# A minibinder along a strand of a TonB-dependent receptor

The target, from a TonB-dependent receptor domain-containing protein of Aliarcobacter butzleri: MPGTTTQASIEAEGTTSKGFEIDINGEITDNCNLGVGYSQFEAKDADDNKINTSFSRKTFNVFSKYSWDKFSLGAGANWREKTYENGVEQESYVLVNAMAKYKIDKDLSVQLNVNNIFDEKYYTNIGFYNQVSYGDPRNFTLTMKYDF

The starting design, an 84-residue minibinder: EELLERLKKILPLFDGEFLEVLVEIVKELNKKAPEGNQPIRIVRGYDPNEYSITAETDYVKATATLDKDGKLTISVLFIPKDDN

Predicted complex (target, then binder):
């Protein structure tokens, strides 16, 4: 059975950040790992005004990896709630990622990562004067590691 | 300091053979990247725990890294053209 950890977080004086965070991680079978995370936070200043609205207040993450022999395959998704600042709004979105790893021998492995598989367009930052930065489109990383 | 001793033995290989491989990889992948005729930049990194060399364009990066424990990593990042 997988191991599970659940955690709740608390605020600092004078400025409040209220919410909770749940993380569950573990082996659901001998060869399969699962991680699930959810967080929900809201920050307010001393006058009870919302702050940090340019950051997502709710997030959900899931990732699973299955390993057998020399192979590993993994996939996951990250969901972020709608954000806004000064009239600029980032709709909610889901990023889906995958990986595959092969252990060629005890000292050598190769791994392929595919990020943003569905080529989702999204903002990473909503700054002053309605300026925005976009997140990375679909991309690939091939990594070879060797222990000398 | 241990990294520096290892580098003395392999640095010519790192700056020669690995760099040539990284550049060839970037040349080939850059053909399929946005703005595929970008010049290739060479970036070198050093800190107490690792040495790296990168051949890159805006959309393709190939990096070779050797850390103080003797682990060699070669990593290639690629952002392809959009399909039409």
């Amino acid at each position: 059975m997988p191991g599970t950890t659940t955690q709740a977080s608390i605020e600092a004086e004078g400025t409040t950040s209220k919410g909770f965070e749940i993380d569950i991680n573990g082996e659901i079978t001998d060869n399969c790992n699962l991680g699930v995370g959810y967080s929900q936070f809201e920050a307010k200043d001393a006058d009870d005004n919302k702050i940090n609205t340019s950051f997502s207040r709710k997030t959900f993450n899931v990732f699973s990896k299955y390993s057998w022999d020399k192979f590993s395959l993994g996939a996951g998704a990250n969901w972020r709630e709608k954000t806004y600042e000064n009239g600029v709004e980032q709709e909610s979105y889901v990023l889906v990622n995958a990986m595959a790893k092969y252990k060629i021998d005890k000292d050598l492995s190769v791994q392929l990562n595919v990020n943003n598989i569905f080529d989702e367009k999204y903002y990473t930052n909503i700054g002053f004067y309605n300026q925005v930065s976009y997140g990375d489109p679909r991309n690939f990383t091939l990594t070879m590691k060797y222990d000398f | 300091e241990e990294l520096l001793e290892r580098l003395k033995k392999i640095l010519p290989l790192f700056d020669g053979e690995f760099l040539e491989v990284l550049v060839e990889i970037v040349k080939e992948l850059n053909k399929k990247a946005p703005e595929g005729n970008q010049p290739i930049r060479i970036v070198r990194g050093y800190d107490p725990n690792e040495y790296s060399i990168t051949a890159e364009t805006d959309y393709v990066k190939a990096t070779a890294t050797l850390d103080k424990d003797g682990k060699l990593t070669i990593s290639v990042l690629f952002i392809p053209k959009d399909d039409n």

The site is the end of the target chain: a loop at D136 to R138, a strand from N139 to Y146, and the closing residues D147 and F148. The binder lays its strand 4 antiparallel to this stretch. Its G70, L72, I74, V76 and F78 form backbone hydrogen bonds with target F148, Y146, M144, L142 and F140, respectively. The binder side chains in between face the target's more polar row, which includes N139, T143, K145 and D147.

None of these binders has been made or assayed, so every structure and binding effect here is a prediction. Each variant is compared with its parent, the best design up to that point. Substitutions are always in the binder.

## Strand 4 and helix 1

The first variant changes L to F at position 72, and predicted affinity is far lower. In the parent, L72 pairs with the backbone of target Y146 and rests its side chain against F148. With F, the binder has no reliable placement on the target. The rigid, larger ring may not fit the space beside F148.

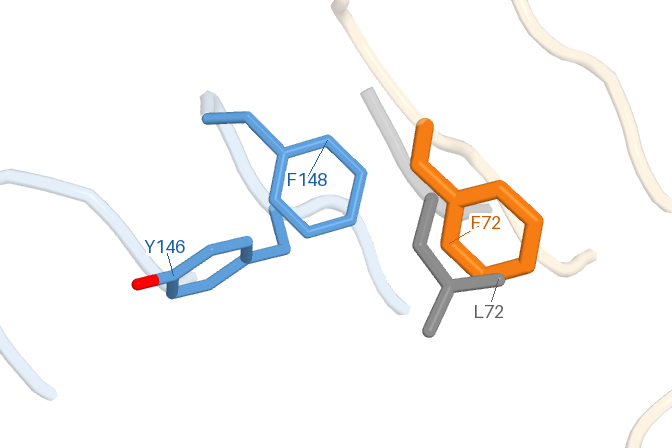
L to F at position 72 near target Y146 and F148, with the old side chain gray, the new one orange and target residues blue. These views use one predicted model apiece and draw its polar contacts as dashes; the description keeps to bonds found in a majority of the models.

Changing F to M at position 78 is predicted to weaken binding greatly, and leaves the complex without a dependable arrangement. F78 meets the target through a backbone hydrogen bond to F140, which M could also make, so the contacts do not explain the loss. The ring may help support this end of the binder's own strand.

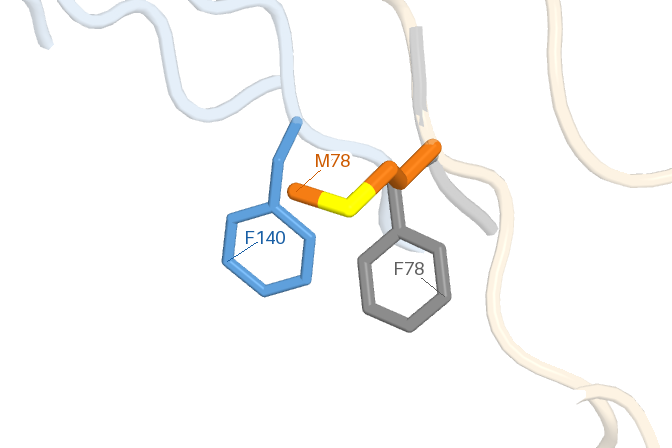
F to M at position 78, shown with target F140.

With L to P at position 77, the variant falls far behind in the prediction. L77 lies against target N139, between binder residues that pair with the target backbone, whereas the P variant finds no convincing docking. Proline lacks an amide hydrogen and restricts backbone geometry, so it probably distorts the strand.

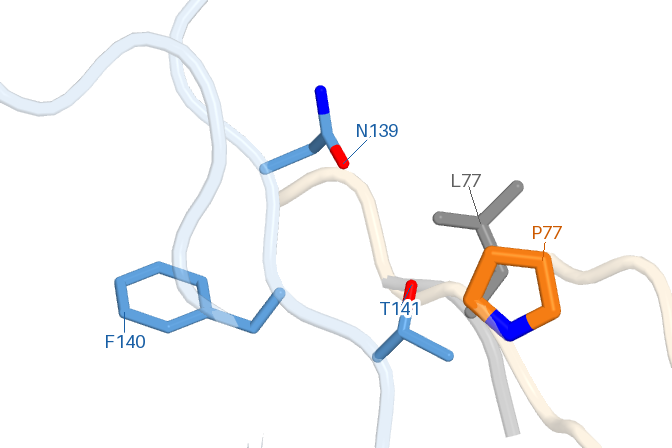
L to P at position 77, beside target N139, F140 and T141.

Next comes L to E at position 7, for which predicted affinity is higher. This helix 1 position has no lasting target contact with either side chain. Any benefit is presumably indirect, perhaps through how the charged residue settles the helix. The variant becomes the parent.

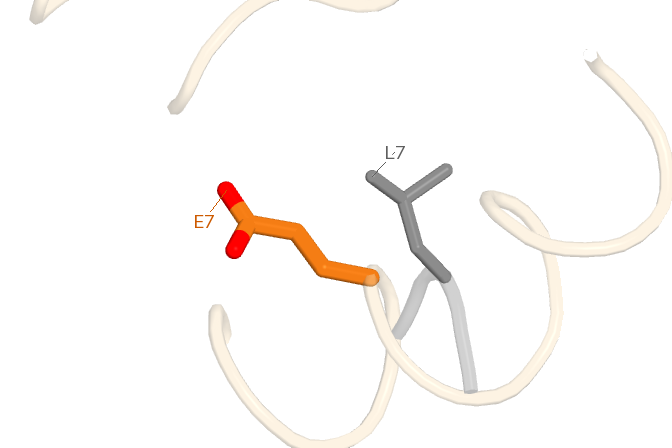
L to E at position 7, with no target residue near enough to draw.

## The stretch facing target P137 to T143

One variant combines L to V at position 77, I to M at position 79 and P to F at position 80. It comes out far behind in the prediction. V77 meets target T141 and T143 instead of N139, M79 moves to T141 from P137 and N139, and F80 adds a backbone hydrogen bond to its contact with F140. Binder D82 gains a salt bridge with target R138, while binder I74 loses its side-chain contact with M144. The pattern suggests that the strand has slid into a less favorable register, though no single substitution can be blamed.

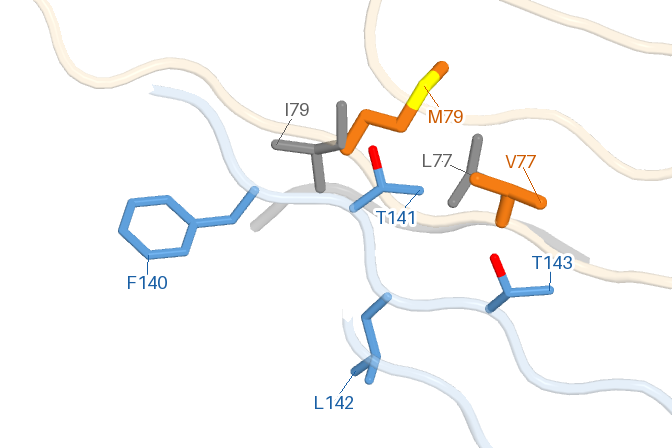
I to M at position 79 and L to V at position 77 near target F140 to T143, with the old binder laid onto the new pose.

Substituting L to M at position 72, L to S at position 77 and I to Y at position 79 lowers predicted affinity. M72 keeps its predecessor's contacts with target Y146 and F148. S77 leaves N139 to hydrogen-bond with T141, and Y79 touches D136 and N139 rather than P137 and N139. Binder I74 again loses its packing against M144. The new polar bond may be poor compensation for the hydrophobic contact given up.

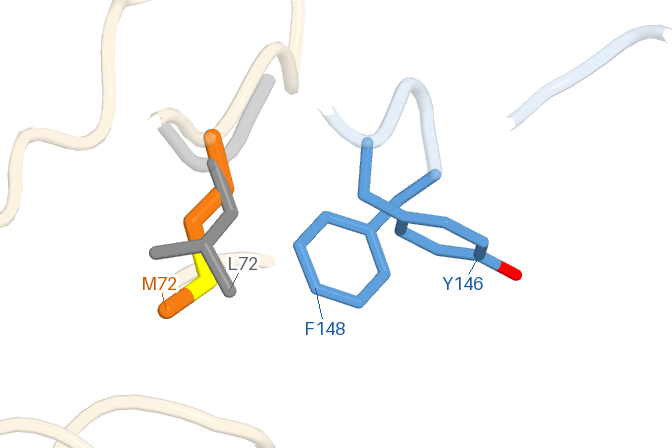
L to M at position 72, next to target Y146 and F148.

S to H at position 75 is predicted to weaken binding. S75 sits against target T143 and hydrogen-bonds to it. H75 keeps a hydrogen bond there but leans onto T141, which binder L77 now touches too. A small hydroxyl side chain seems to suit this threonine surface better than a bulky ring.

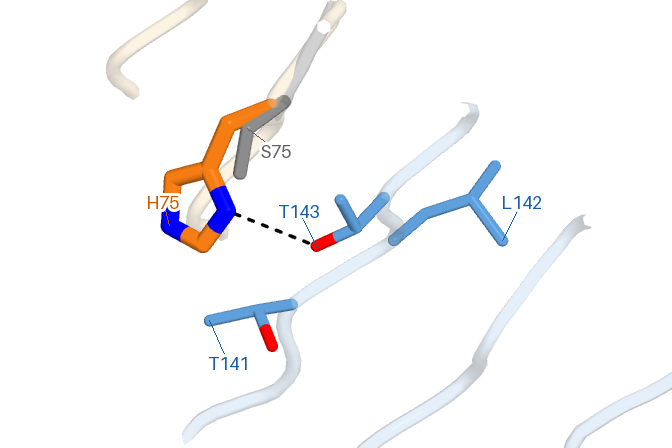
S to H at position 75, across from target T141, L142 and T143.

For L to F at position 77, the prediction puts the variant ahead. F77 lies against target N139 as L77 does, and binder I79 no longer touches that residue. A flat ring may cover the asparagine's planar amide more effectively, while still suiting a strand. F77 is carried forward alongside E7.

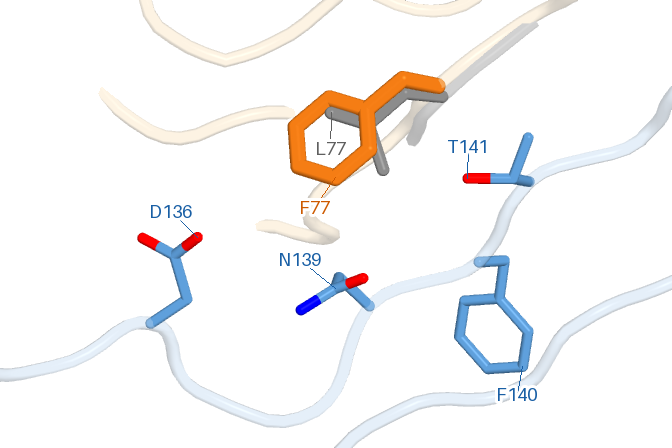
L to F at position 77, with target D136, N139, F140 and T141.

## Around target M144 and K145

Predicted affinity is far lower with T to V at position 73. Both side chains rest against target K145, and they are nearly the same shape. The substitution replaces a hydroxyl with a methyl, but the unchanged contacts offer no explanation for so large a drop.

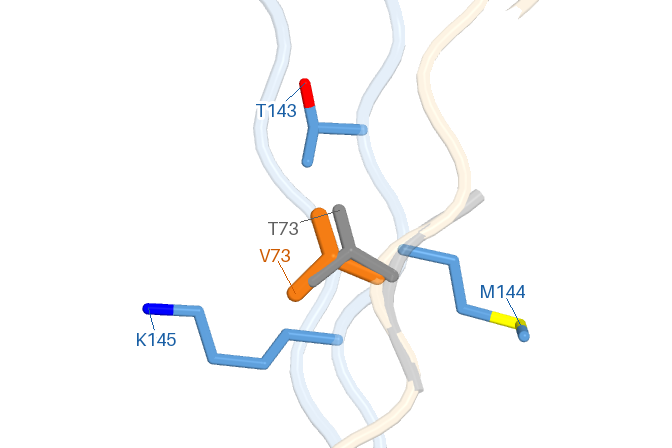
T to V at position 73, facing target T143, M144 and K145.

T to S at position 65 leaves predicted affinity about the same. Neither side chain at this strand 3 position consistently reaches the target. A hydrogen bond from binder R6 to the backbone of target F148 disappears, at little apparent cost. The parent is kept.

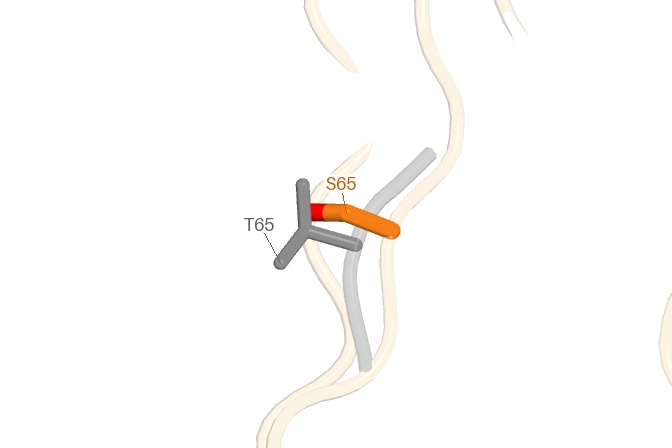
T to S at position 65, where no target residue is close enough to show.

The variant with I to V at position 74 comes out roughly level in the prediction. V74 retains both the backbone pairing and the side-chain contact with target M144. A slightly shorter branched hydrophobe appears sufficient here, but it offers no clear gain and I74 stays.

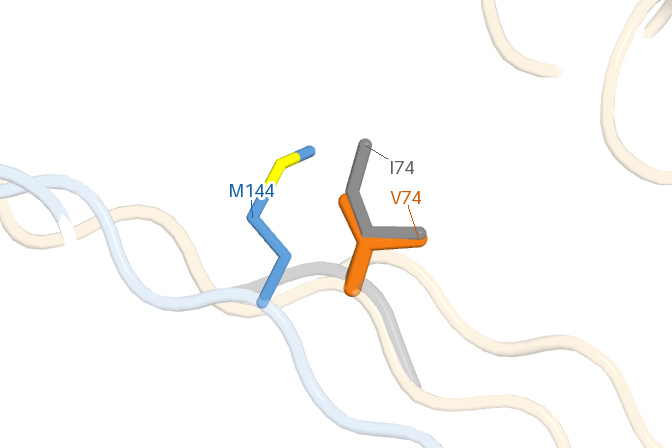
I to V at position 74, alongside target M144.

Together, K to Y at position 32, T to S at position 65 and T to V at position 73 are predicted to strengthen binding. Position 32, in helix 1, and position 65 have no steady target contact before or after, and V73 still lies against target K145. The differences appear nearby. Binder R6 forms a salt bridge with target D147, binder D67 forms one with K145, and binder K71 also comes to rest against K145. The backbone bond from binder G70 to F148 is lost.

Better charge pairing plausibly accounts for the gain. Since V73 alone is strongly unfavorable in the prediction and S65 alone is neutral, the effect of V73 appears to depend on its company. Y32 is never tried separately, so the credit belongs to the combination. All three substitutions pass into the new parent.

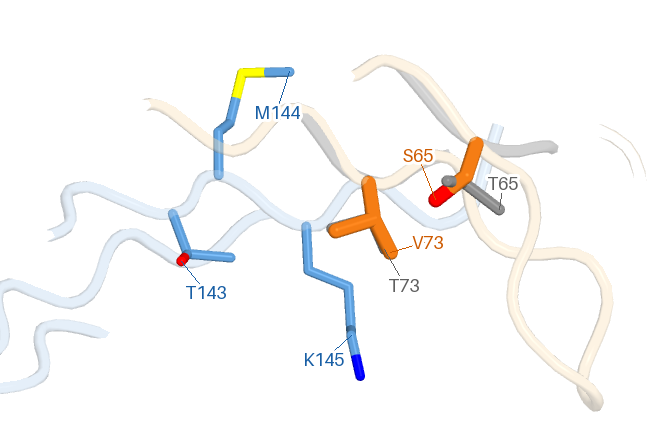
T to V at position 73 and T to S at position 65, shown with target T143, M144 and K145.

## Around target Y146 to F148

A variant carrying L to K at position 72, V to I at position 73 and F to Y at position 78 has far lower predicted affinity. I73 still touches target K145, Y78 still pairs with F140, and binder S75 gains packing against T143. K72 keeps the backbone bond to Y146 but loses F148. Binder R6 and I10 also stop packing against F148, and the salt bridge from R6 to D147 breaks. A charge beside this aromatic ring is a plausible cause, although the other substitutions may contribute.

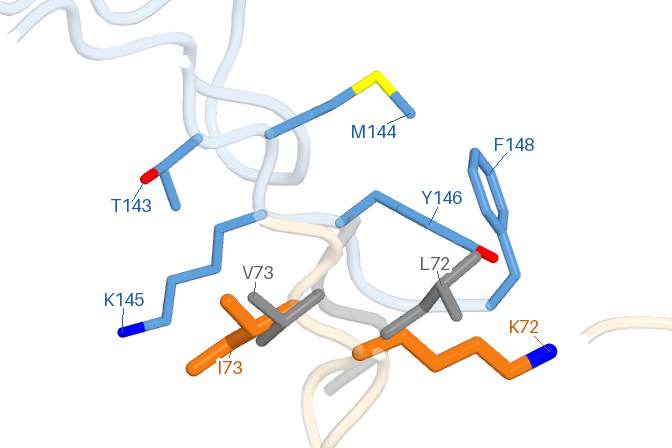
L to K at position 72 and V to I at position 73, along target T143 to Y146 and F148.

The combination of I to L at position 10, L to M at position 66 and L to V at position 72 comes out behind in the prediction. L10 and V72 still touch target F148, but M66 gives up the contact that L66 makes with it. Binder R6 loses its packing against F148 and its salt bridge to D147, and binder D67 loses its bridge to K145. Even conservative hydrophobic exchanges, made together, seem to loosen the fit around F148.

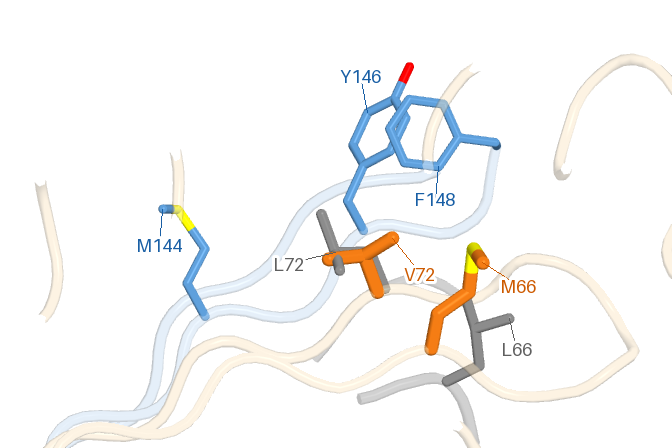
L to V at position 72 and L to M at position 66, near target M144, Y146 and F148.

With K to N at position 71, V to T at position 73 and V to I at position 76, predicted affinity is lower. K71 spans target K145 and D147, while the shorter, neutral N71 reaches only K145. T73 merely grazes T143 to K145, and I76 preserves the backbone bond to L142. The bond from binder G70 to F148 returns, but the salt bridges from binder R6 and D67 vanish. This reverses the earlier exchange and suggests that the charge pairs are worth more than that backbone bond.

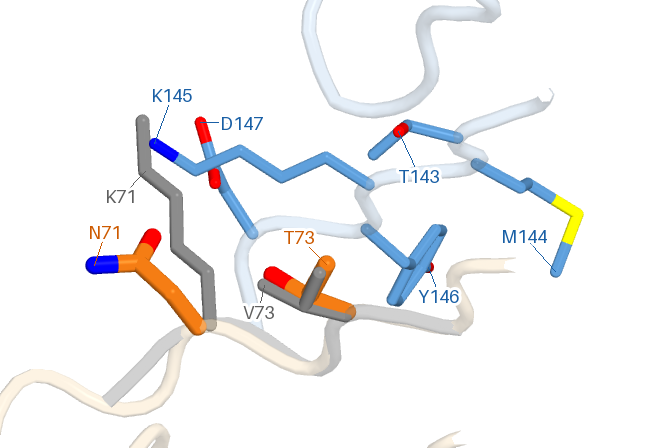
K to N at position 71 and V to T at position 73, opposite target T143 to D147.

Changing K to D at position 9, L to V at position 72 and F to Q at position 77 is predicted to weaken binding. The long K9 side chain lies against target F148, a contact the short, acidic D9 does not keep. V72 retains Y146 and F148, and Q77 replaces ring packing against N139 with a hydrogen bond. Binder S75 and I79 gain packing against T143 and N139, respectively, but R6 loses its bridge to D147. Added negative charge near the target's acidic end may be part of the cost.

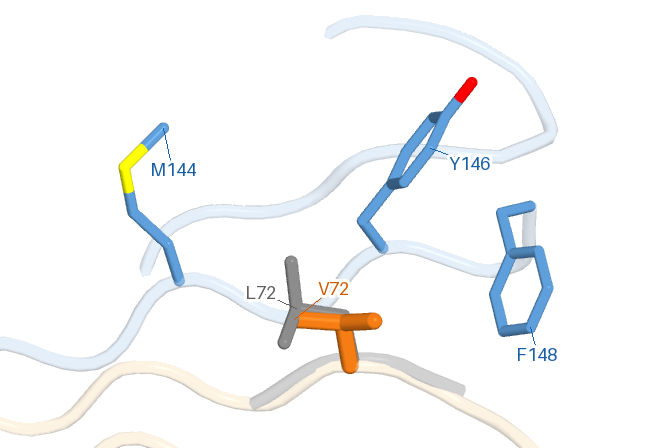
L to V at position 72, with target M144, Y146 and F148.

L to H at position 72, I to L at position 74 and V to L at position 76 put the variant behind in the prediction. The backbone pairing survives at each position. H72 touches target Y146 as well as F148, and L76 gains a side-chain contact with L142, but L74 loses the one with M144. Binder R6 and I10 come away from F148, and R6 no longer bridges to D147. The new contacts apparently do not repay these losses, and the parent stands.

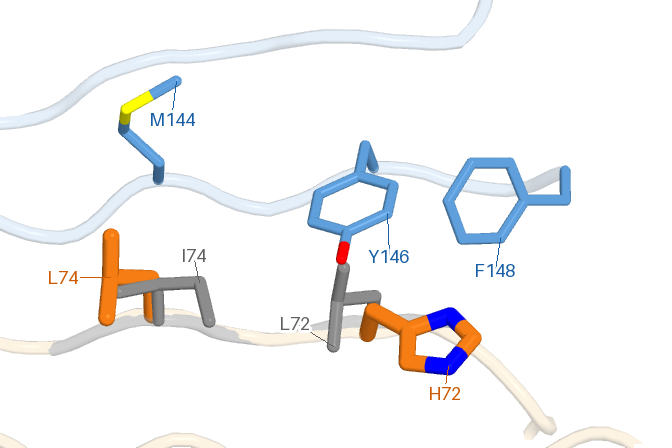
L to H at position 72 and I to L at position 74, beside target M144, Y146 and F148.

## The resulting complex

The best design overall is: EELLEREKKILPLFDGEFLEVLVEIVKELNKYAPEGNQPIRIVRGYDPNEYSITAETDYVKATASLDKDGKLVISVFFIPKDDN

It differs from the start by E7, Y32, S65, V73 and F77. It comes out far ahead of the starting design in the prediction, and its interface is modelled with confidence.

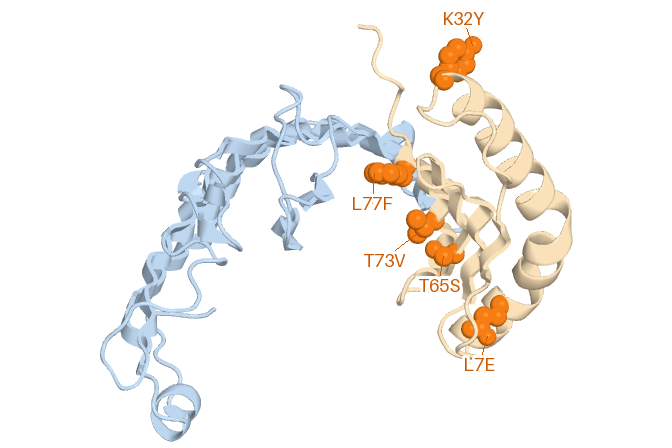
The whole final complex, with the target pale blue, the binder pale orange and side chains that differ from the start as orange spheres.

## What this target wants from a binder

The predictions favor an unbroken strand in which binder positions 72, 74, 76 and 78 pair with target Y146, M144, L142 and F140. Position 74 suits a branched hydrophobe, I or V, against M144. Position 75 prefers the small S to H beside T143, and position 77 does best with F against N139. Position 78 favors keeping F. Beyond the strand, binder I79 and P80 cover target P137 and F140.

Target F148 is best surrounded by binder L72, L66 and I10, together with the long side chains of R6 and K9. Every variant that replaces L72 falls behind in the prediction, though only F is tried alone. Next to this cluster, the predictions favor complementary charges, with binder R6 at target D147, binder D67 at target K145, and binder K71 lying across both. V73 is favored only in the company of Y32 and S65.

The predictions argue against proline within the pairing strand, bulk or charge at position 72, and changes that shift the register or trade away the packing around M144 and F148 for new contacts elsewhere.